Sequence changes in a minibinder against a Leuconostoc capsid protein

The site on this Leuconostoc capsid protein poses a mixed chemical problem. Aromatic and charged side chains lie together on its strands, bordered by loops that offer both nonpolar groups and backbone hydrogen-bonding partners. A 69-residue minibinder has to meet this surface with its first two helices. All structures and outcomes described here are computed, and none is measured.

Target sequence: MLDNPDESFLIHQIEVSKSELNDYDTQVYLESETIANVRVDEREVYSGSGSQRQNVANATIYIYAFNQPGRVIDDTWLDAKVTFHGKAYLVKSINTYSQVGVDETYSWELGVI

Starting binder sequence: SSDDDRRERMIRRLARQFAKVIREQGGFTEEIRQHIMHHLKIYAFLFDDFDDMVERFMSLLQSALSSDQ

Computed backbone of the complex, before any changes:
């Protein structure tokens, strides 16, 4: 089993508003939730090469299950609005990492634009 | 410097942790590879060159795997 990361790197706080469609198929944001003890890395991420190189994220958010009891992050978080240091982002990718050797979640990695 | 010592201790700890996990799982899997990259990225700000960090980590991992046969 993997140990937890050093908690001194998990000092950031974000506000998350999940997105859903209302009865008129219009996108609305739910009430925001504050999530603390995460890591935000505000570096642009690119994919591809040469003239086809594309920006796929403007920040990456690392969330670890050990300090987020009861948290479930799944595809309902796609297109959620994330606010960090007064800047708004949209969740465009979610990578879920399982603990090694046991069937439990270890962490989530969110690619945001 | 104290930053150099912290970087070295952290990478050695990660390498020993992953060596133990690889032995427990019976091999180096894609899941383990993804976990390695995930962990190295969170510490990337401590290093001047990410590729050097990856190279140093892999060297330490190989050493740890060899020493516990």
């Amino acid at each position: 089993m993997l140990d937890n990361p050093d908690e001194s790197f998990l000092i950031h706080q974000i506000e998350v508003s999940k997105s859903e469609l209302n009865d008129y198929d219009t996108q609305v944001y739910l009430e925001s939730e504050t999530i603390a003890n995460v890591r935000v890395d505000e570096r642009e991420v690119y994919s591809g090469s040469g003239s086809q190189r594309q920006n796929v994220a403007n920040a990456t958010i690392y969330i670890y299950a050990f300090n987020q009891p009861g948290r479930v992050i799944d595809d309902t978080w796609l297109d959620a609005k994330v606010t960090f240091h007064g800047k708004a982002y949209l969740v465009k990718s979610i990578n879920t990492y399982s603990q090694v050797g046991v069937d439990e979640t270890y962490s989530w990695e969110l690619g945001v634009i | 410097s104290s930053d150099d010592d912290r970087r070295e201790r952290m990478i050695r700890r990660l390498a020993r942790q992953f060596a133990k996990v690889i032995r427990e799982q019976g091999g180096f899997t894609e899941e383990i590879r993804q976990h390695i990259m995930h962990h190295l990225k969170i510490y990337a700000f401590l290093f001047d060159d990410f590729d050097d960090m990856v190279e140093r980590f892999m060297s330490l991992l190989q050493s740890a795997l060899s020493s516990d046969q």

Each candidate is made from, and compared with, the parent sequence, meaning the best design up to that point. Changed residues always belong to the binder.

Candidate 1 changes Tyr43 to Phe in helix 2. The tyrosine lies against target Phe9 and hydrogen bonds to the backbone of target Asp6. Predicted affinity stays about the same. Phenylalanine keeps the Phe9 contact without the hydrogen bond, while binder His38 trades a bond to target Tyr64 for one to target Glu109. The hydroxyl appears dispensable. The parent sequence is retained.

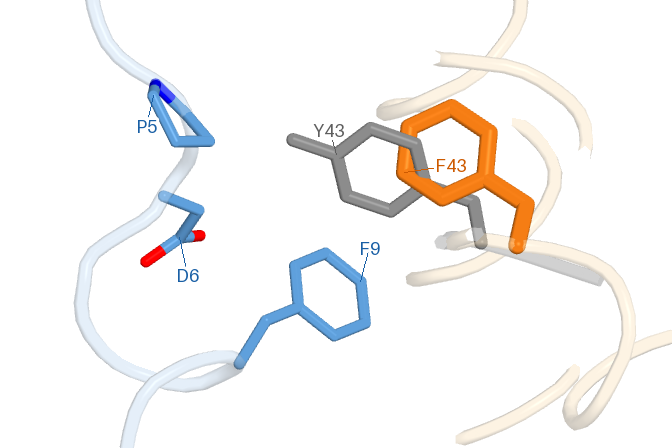
Tyr43 to Phe, with the old side chain in gray, the new one in orange and target Pro5, Asp6 and Phe9 in blue. In every panel, a dashed line is a polar contact in that particular model; the text follows the consensus of the predictions, so the two can differ.

Candidate 2 changes Gln25 to His in helix 1, where the glutamine rests on target Val100. The modelled effect on binding is negligible. Histidine touches the same valine, which suggests that either side chain can cover this nonpolar loop residue. Gln25 stays.

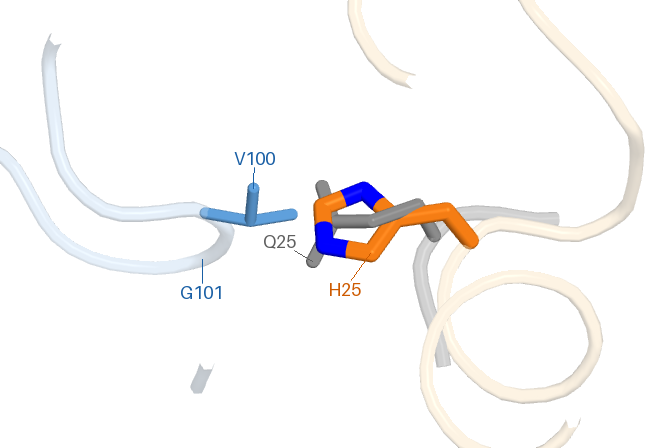
Gln25 to His, beside target Val100 and Gly101.

Candidate 3 changes Phe18 to Ser, replacing a helix 1 ring that contacts target Leu2. Relative to the parent sequence, this makes a poorer predicted binder. The complex can no longer be modelled reliably. A small polar side chain probably cannot cover the leucine, and it may also weaken packing between the binder's helices. Phe18 is kept.

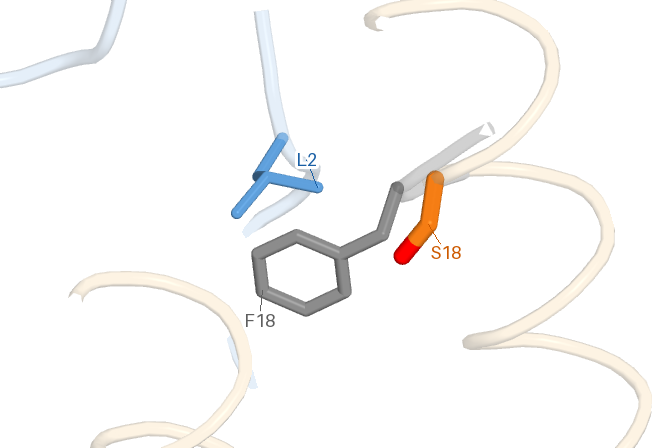
Phe18 to Ser, beside target Leu2.

Candidate 4 changes His35 to Asn in helix 2. The histidine sits among target Leu2, Val100 and Tyr106 and hydrogen bonds to the backbone of target Ser98. As a result of the change, expected affinity decreases. No dependable binding arrangement emerges. Asparagine can form hydrogen bonds but has no ring, so lost packing is a plausible cause. The change is dropped.

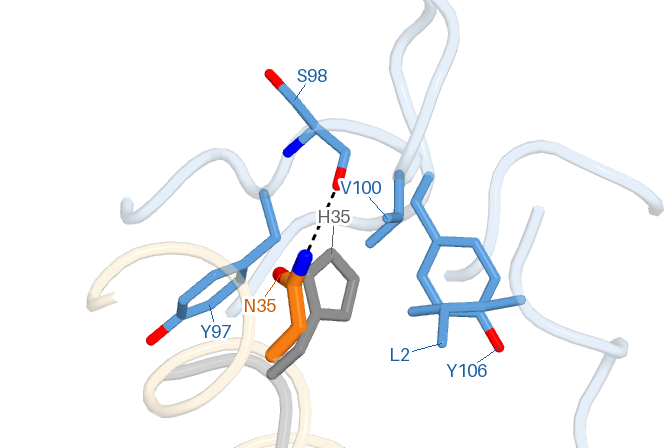
Hist35 to Asn, among target Leu2, Tyr97, Ser98, Val100 and Tyr106.

Candidate 5 changes Gln34 to Arg at a helix 2 position that only grazes target Tyr97. Compared with the parent sequence, it is predicted to bind better. Arginine lies against Tyr97, binder His38 gains a hydrogen bond to target Glu109, and binder Leu46 loses contact with target Phe9. The long chain and flat, cationic tip of arginine likely suit the aromatic ring. This candidate becomes the parent sequence.

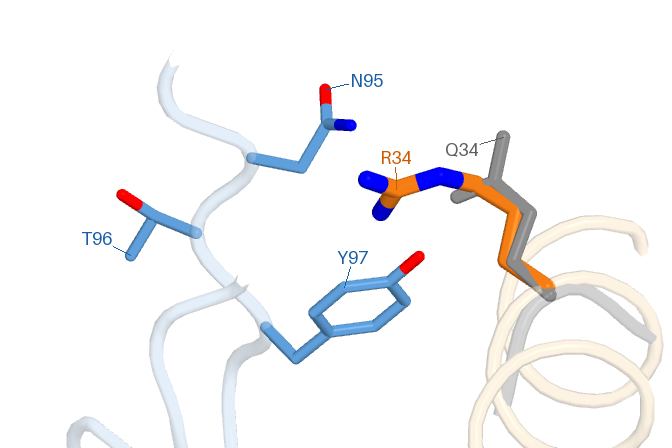
Gln34 to Arg, beside target Asn95, Thr96 and Tyr97.

Candidate 6 changes Arg6 to Tyr and Glu24 to Ile in helix 1, together with His35 to Asn. In the parent sequence, Arg6 touches target Phe9 and Glu24 hydrogen bonds to the backbone of target Met1. His35 retains its earlier partners and also meets target Tyr97. Predicted affinity falls sharply, and the binder's placement is uncertain. The His35 change is suspect, given candidate 4, but the share of each change is unknown. None is carried forward.

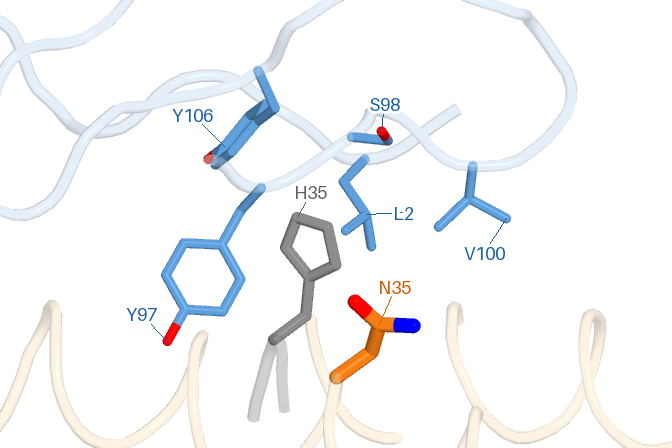
His35 to Asn, one of the changes in candidate 6, among target Leu2, Tyr97, Ser98, Val100 and Tyr106.

Candidate 7 changes Gln17 to Leu, His35 to Ser and Tyr43 to Met. Gln17, in helix 1, touches target Leu2 and hydrogen bonds to target Asp3. His35 lies between the target's Leu2 and its tyrosines, and Tyr43 meets target Phe9. The combination is predicted to be strongly unfavorable, and it yields no trustworthy model of the complex. Leucine cannot make the side-chain hydrogen bond, and two rings are gone, so several losses may contribute. The parent sequence stands.

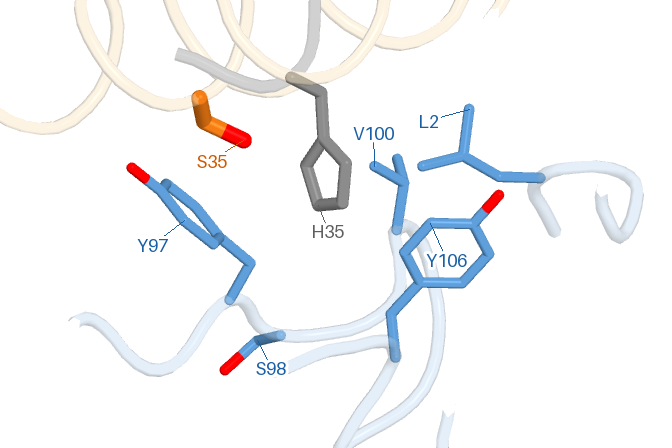
His35 to Ser, one of the changes in candidate 7, among target Leu2, Tyr97, Ser98, Val100 and Tyr106.

Candidate 8 changes Glu31 to Asn in helix 2, where the glutamate makes only marginal contact with target Ser98 and Gln99. The change gives a better predicted binder than the parent sequence. Asparagine hydrogen bonds to the Ser98 backbone, and binder Arg34 gains a bond to the backbone of target Thr96. Binder Ile32 takes over from His35 against target Val100, and binder His38 packs against target Glu109. A short, neutral amide probably fits the backbone edge better than a carboxylate does. The parent sequence now includes Asn31.

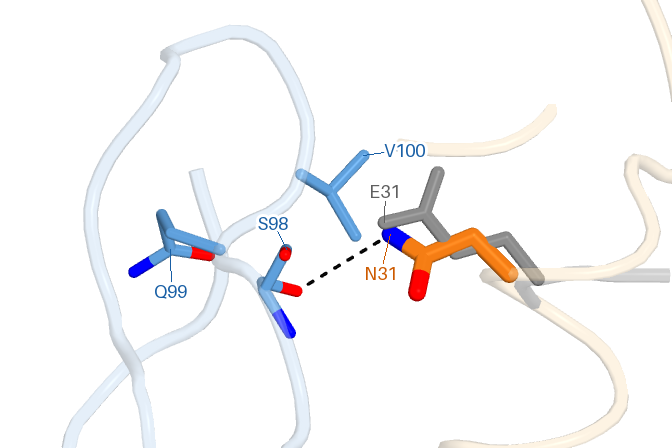
Glu31 to Asn, beside target Ser98, Gln99 and Val100.

Candidate 9 changes Glu24 to Ile alone. In the current parent sequence, this glutamate just brushes target Met1. With the change, computed affinity decreases. Isoleucine makes no lasting contact with the target, and the loss of so faint an interaction does not readily explain the result. Glu24 remains.

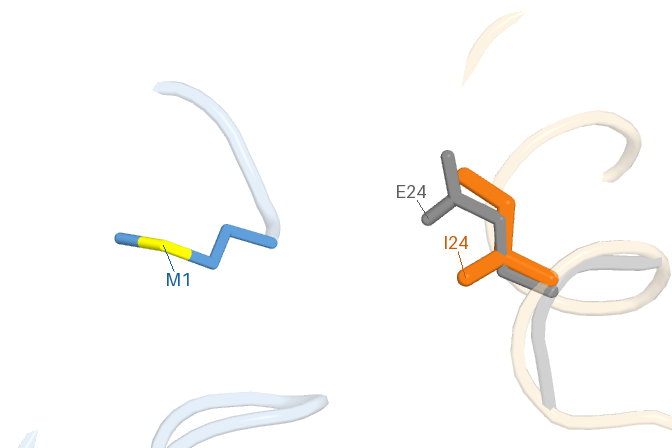
Glu24 to Ile, near target Met1.

Candidate 10 changes His35 to Asn, now alongside Arg34 and Asn31. Here the histidine contacts target Leu2, Tyr97 and Tyr106 and bonds to the target's Ser98 backbone. The candidate is predicted to bind far worse than the parent sequence. Asparagine preserves the Leu2 contact and the backbone bond but loses both tyrosines. Binder Asn31 shifts its bond from target Ser98 to Gln99, binder His38 loses its bond to target Glu109, and binder Val21 leaves Leu2. The backbone bond alone seems insufficient without the ring's packing, so His35 is retained.

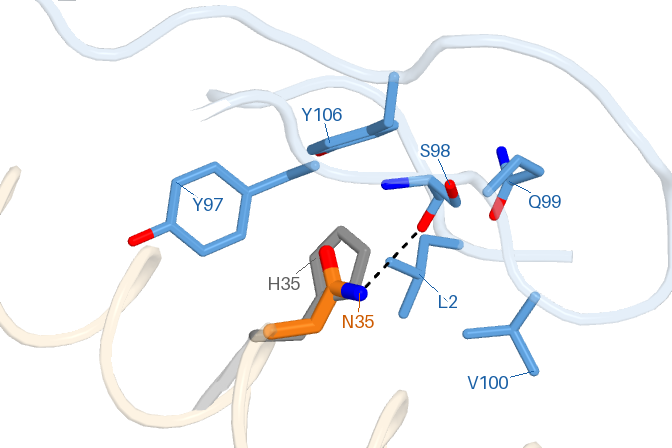
His35 to Asn, among target Leu2, Tyr97, Ser98, Gln99, Val100 and Tyr106.

Candidate 11 changes Lys41 to Arg in helix 2, where the lysine forms a salt bridge with target Glu109. Predicted affinity is essentially unchanged. Arginine keeps the bridge and adds a hydrogen bond to target Tyr97, while binder Met10 loses contact with target Phe9. Either positive side chain appears adequate, and Lys41 stays.

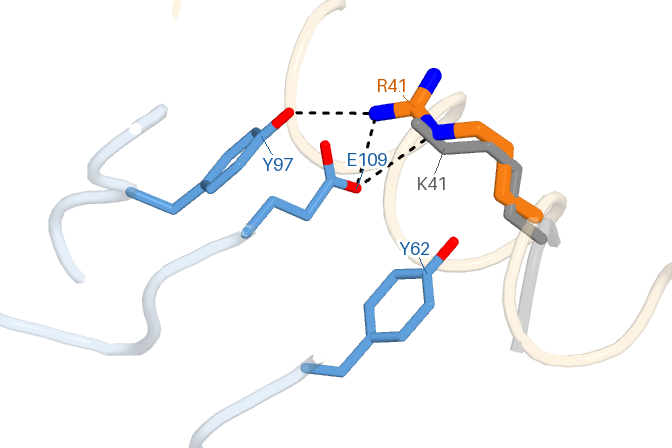
Lys41 to Arg, beside target Tyr62, Tyr97 and Glu109.

Candidate 12 changes Lys20 to Arg and Val21 to Leu in helix 1, and Ile42 to Phe in helix 2. Lys20 has no persistent target partner, Val21 touches target Leu2, and Ile42 touches target Tyr64. The predicted effect on binding is favorable. Arg20 also lacks a partner, but Leu21 spans target Met1, Leu2 and Val100. Phe42 nestles among target Pro5, Phe9, Leu10, Arg39, Tyr62 and Tyr64, and its backbone hydrogen bonds to Arg39. Elsewhere, binder Arg13 gains a salt bridge with target Asp3, and binder Asn31 adds a bond to the target's Gln99 backbone. Fuller nonpolar packing is a likely explanation, although no single change can be credited. All three enter the parent sequence.

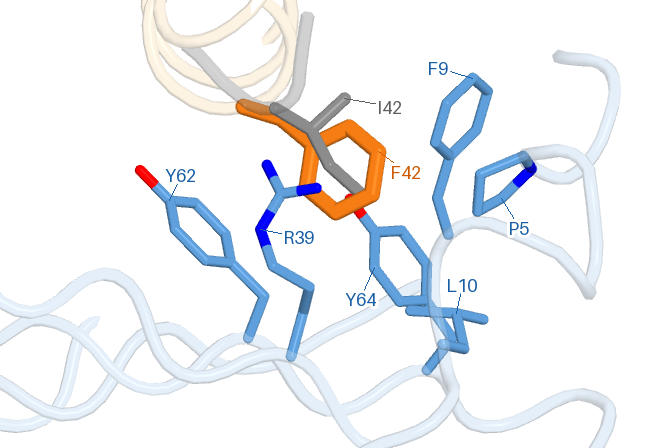
Ile42 to Phe, one of the changes in candidate 12, among target Pro5, Phe9, Leu10, Arg39, Tyr62 and Tyr64.

Candidate 13 changes Phe42 to Pro, replacing the ring that lies in that largely nonpolar pocket. Relative to the parent sequence, this makes a much poorer predicted binder. Its position on the target cannot be assigned with confidence. Proline offers little bulk and lacks the backbone NH that a helix needs, so it probably disturbs both the packing and helix 2. Phe42 is kept.

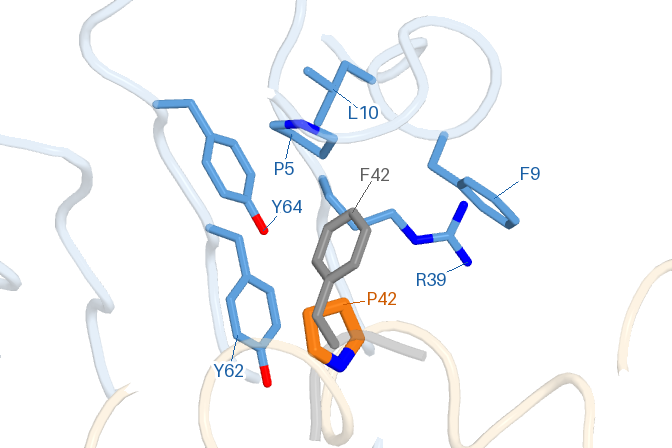
Phe42 to Pro, among target Pro5, Phe9, Leu10, Arg39, Tyr62 and Tyr64.

Candidate 14 changes Arg13 to Leu, Arg34 to Met and Phe42 to Gln. Arg13, in helix 1, pairs with target Asp3, Arg34 engages target Thr96 and Tyr97, and Phe42 occupies the pocket. As a result of these changes, expected affinity drops steeply. Leu13 has no stable target contact, and Met34 hardly reaches Tyr97. Gln42 touches target Tyr62 and hydrogen bonds to target Tyr64 but leaves the rest of the pocket, while binder Leu21 loses target Val100. Any of these losses could contribute. The changes are discarded.

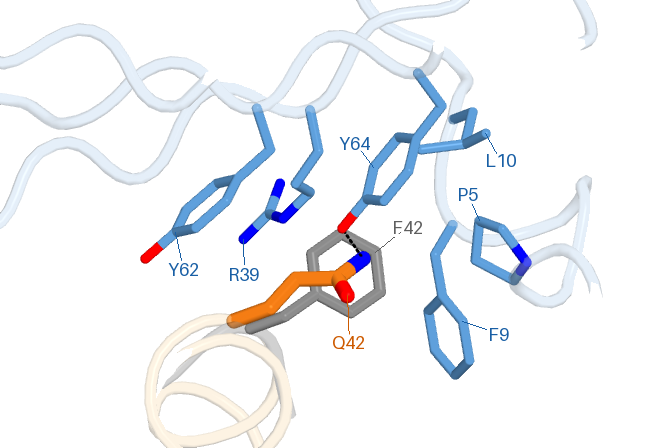
Phe42 to Gln, one of the changes in candidate 14, among target Pro5, Phe9, Leu10, Arg39, Tyr62 and Tyr64.

Candidate 15 changes Gln25 to Lys, with the glutamine still resting on target Val100. It is predicted to bind about as well as the parent sequence. Lysine maintains the contact, as histidine does, which suggests that this position tolerates varied polar side chains. Gln25 is retained.

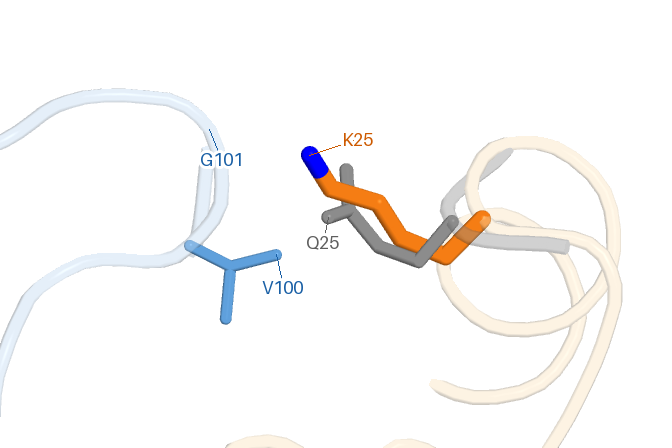
Gln25 to Lys, beside target Val100 and Gly101.

Candidate 16 changes Phe42 to Asp, replacing the ring that lies against target Arg39 and the neighboring nonpolar residues. Predicted affinity goes down by a large margin. Aspartate forms a salt bridge with Arg39, hydrogen bonds to target Tyr64 and keeps touching target Tyr62. However, contact with target Pro5, Phe9 and Leu10 disappears, and binder His38 no longer packs against target Glu109. The new polar bonds probably cannot repay the lost packing and the cost of stripping water from a carboxylate. The parent sequence is unchanged.

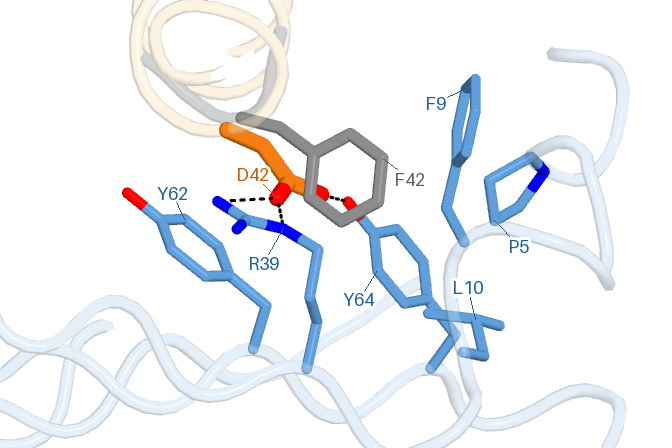
Phe42 to Asp, among target Pro5, Phe9, Leu10, Arg39, Tyr62 and Tyr64.

The best design overall is candidate 12, which carries Lys20 to Arg, Val21 to Leu, Glu31 to Asn, Gln34 to Arg and Ile42 to Phe. It is predicted to bind far better than the starting design, and its interface is modelled with confidence.

Final binder sequence: SSDDDRRERMIRRLARQFARLIREQGGFTENIRRHIMHHLKFYAFLFDDFDDMVERFMSLLQSALSSDQ

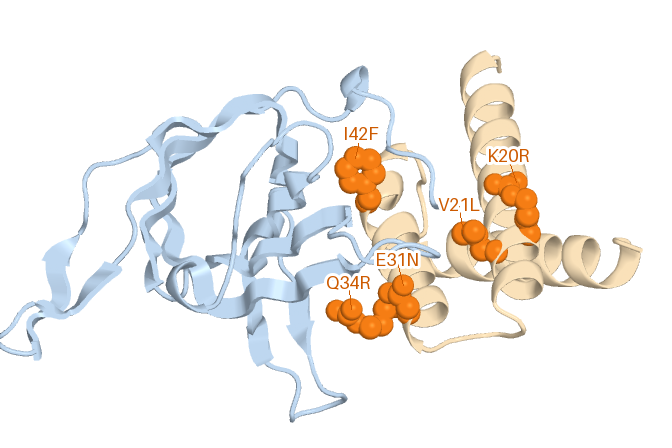
The final complex, with the target in pale blue, the binder in pale orange and the side chains that differ from the start as orange spheres.

For this target, the predictions favor a binder whose helix 2 combines ring packing with hydrogen bonds to the target backbone. Binder position 42 suits a large nonpolar side chain, with Phe reaching from target Phe9 to Tyr62 and Tyr64. Position 35 favors His, which bonds to the target's Ser98 backbone while packing against target Leu2, Tyr97 and Tyr106. Nearby, a neutral Asn31 suits the target backbone, and Arg34 suits target Tyr97. Helix 1 covers target Leu2 with Phe18 and Leu21, although the benefit of Leu21 is not isolated.

Some positions allow more choice: Tyr or Phe at 43, Lys or Arg at 41 opposite target Glu109, and Gln, His or Lys at 25. Binder His38, His39 and Phe45 also line the interface but are untested. The predictions argue against Ser at 18, Ile at 24, small polar residues at 35, and Pro or Asp at 42, even where the aspartate gains a salt bridge.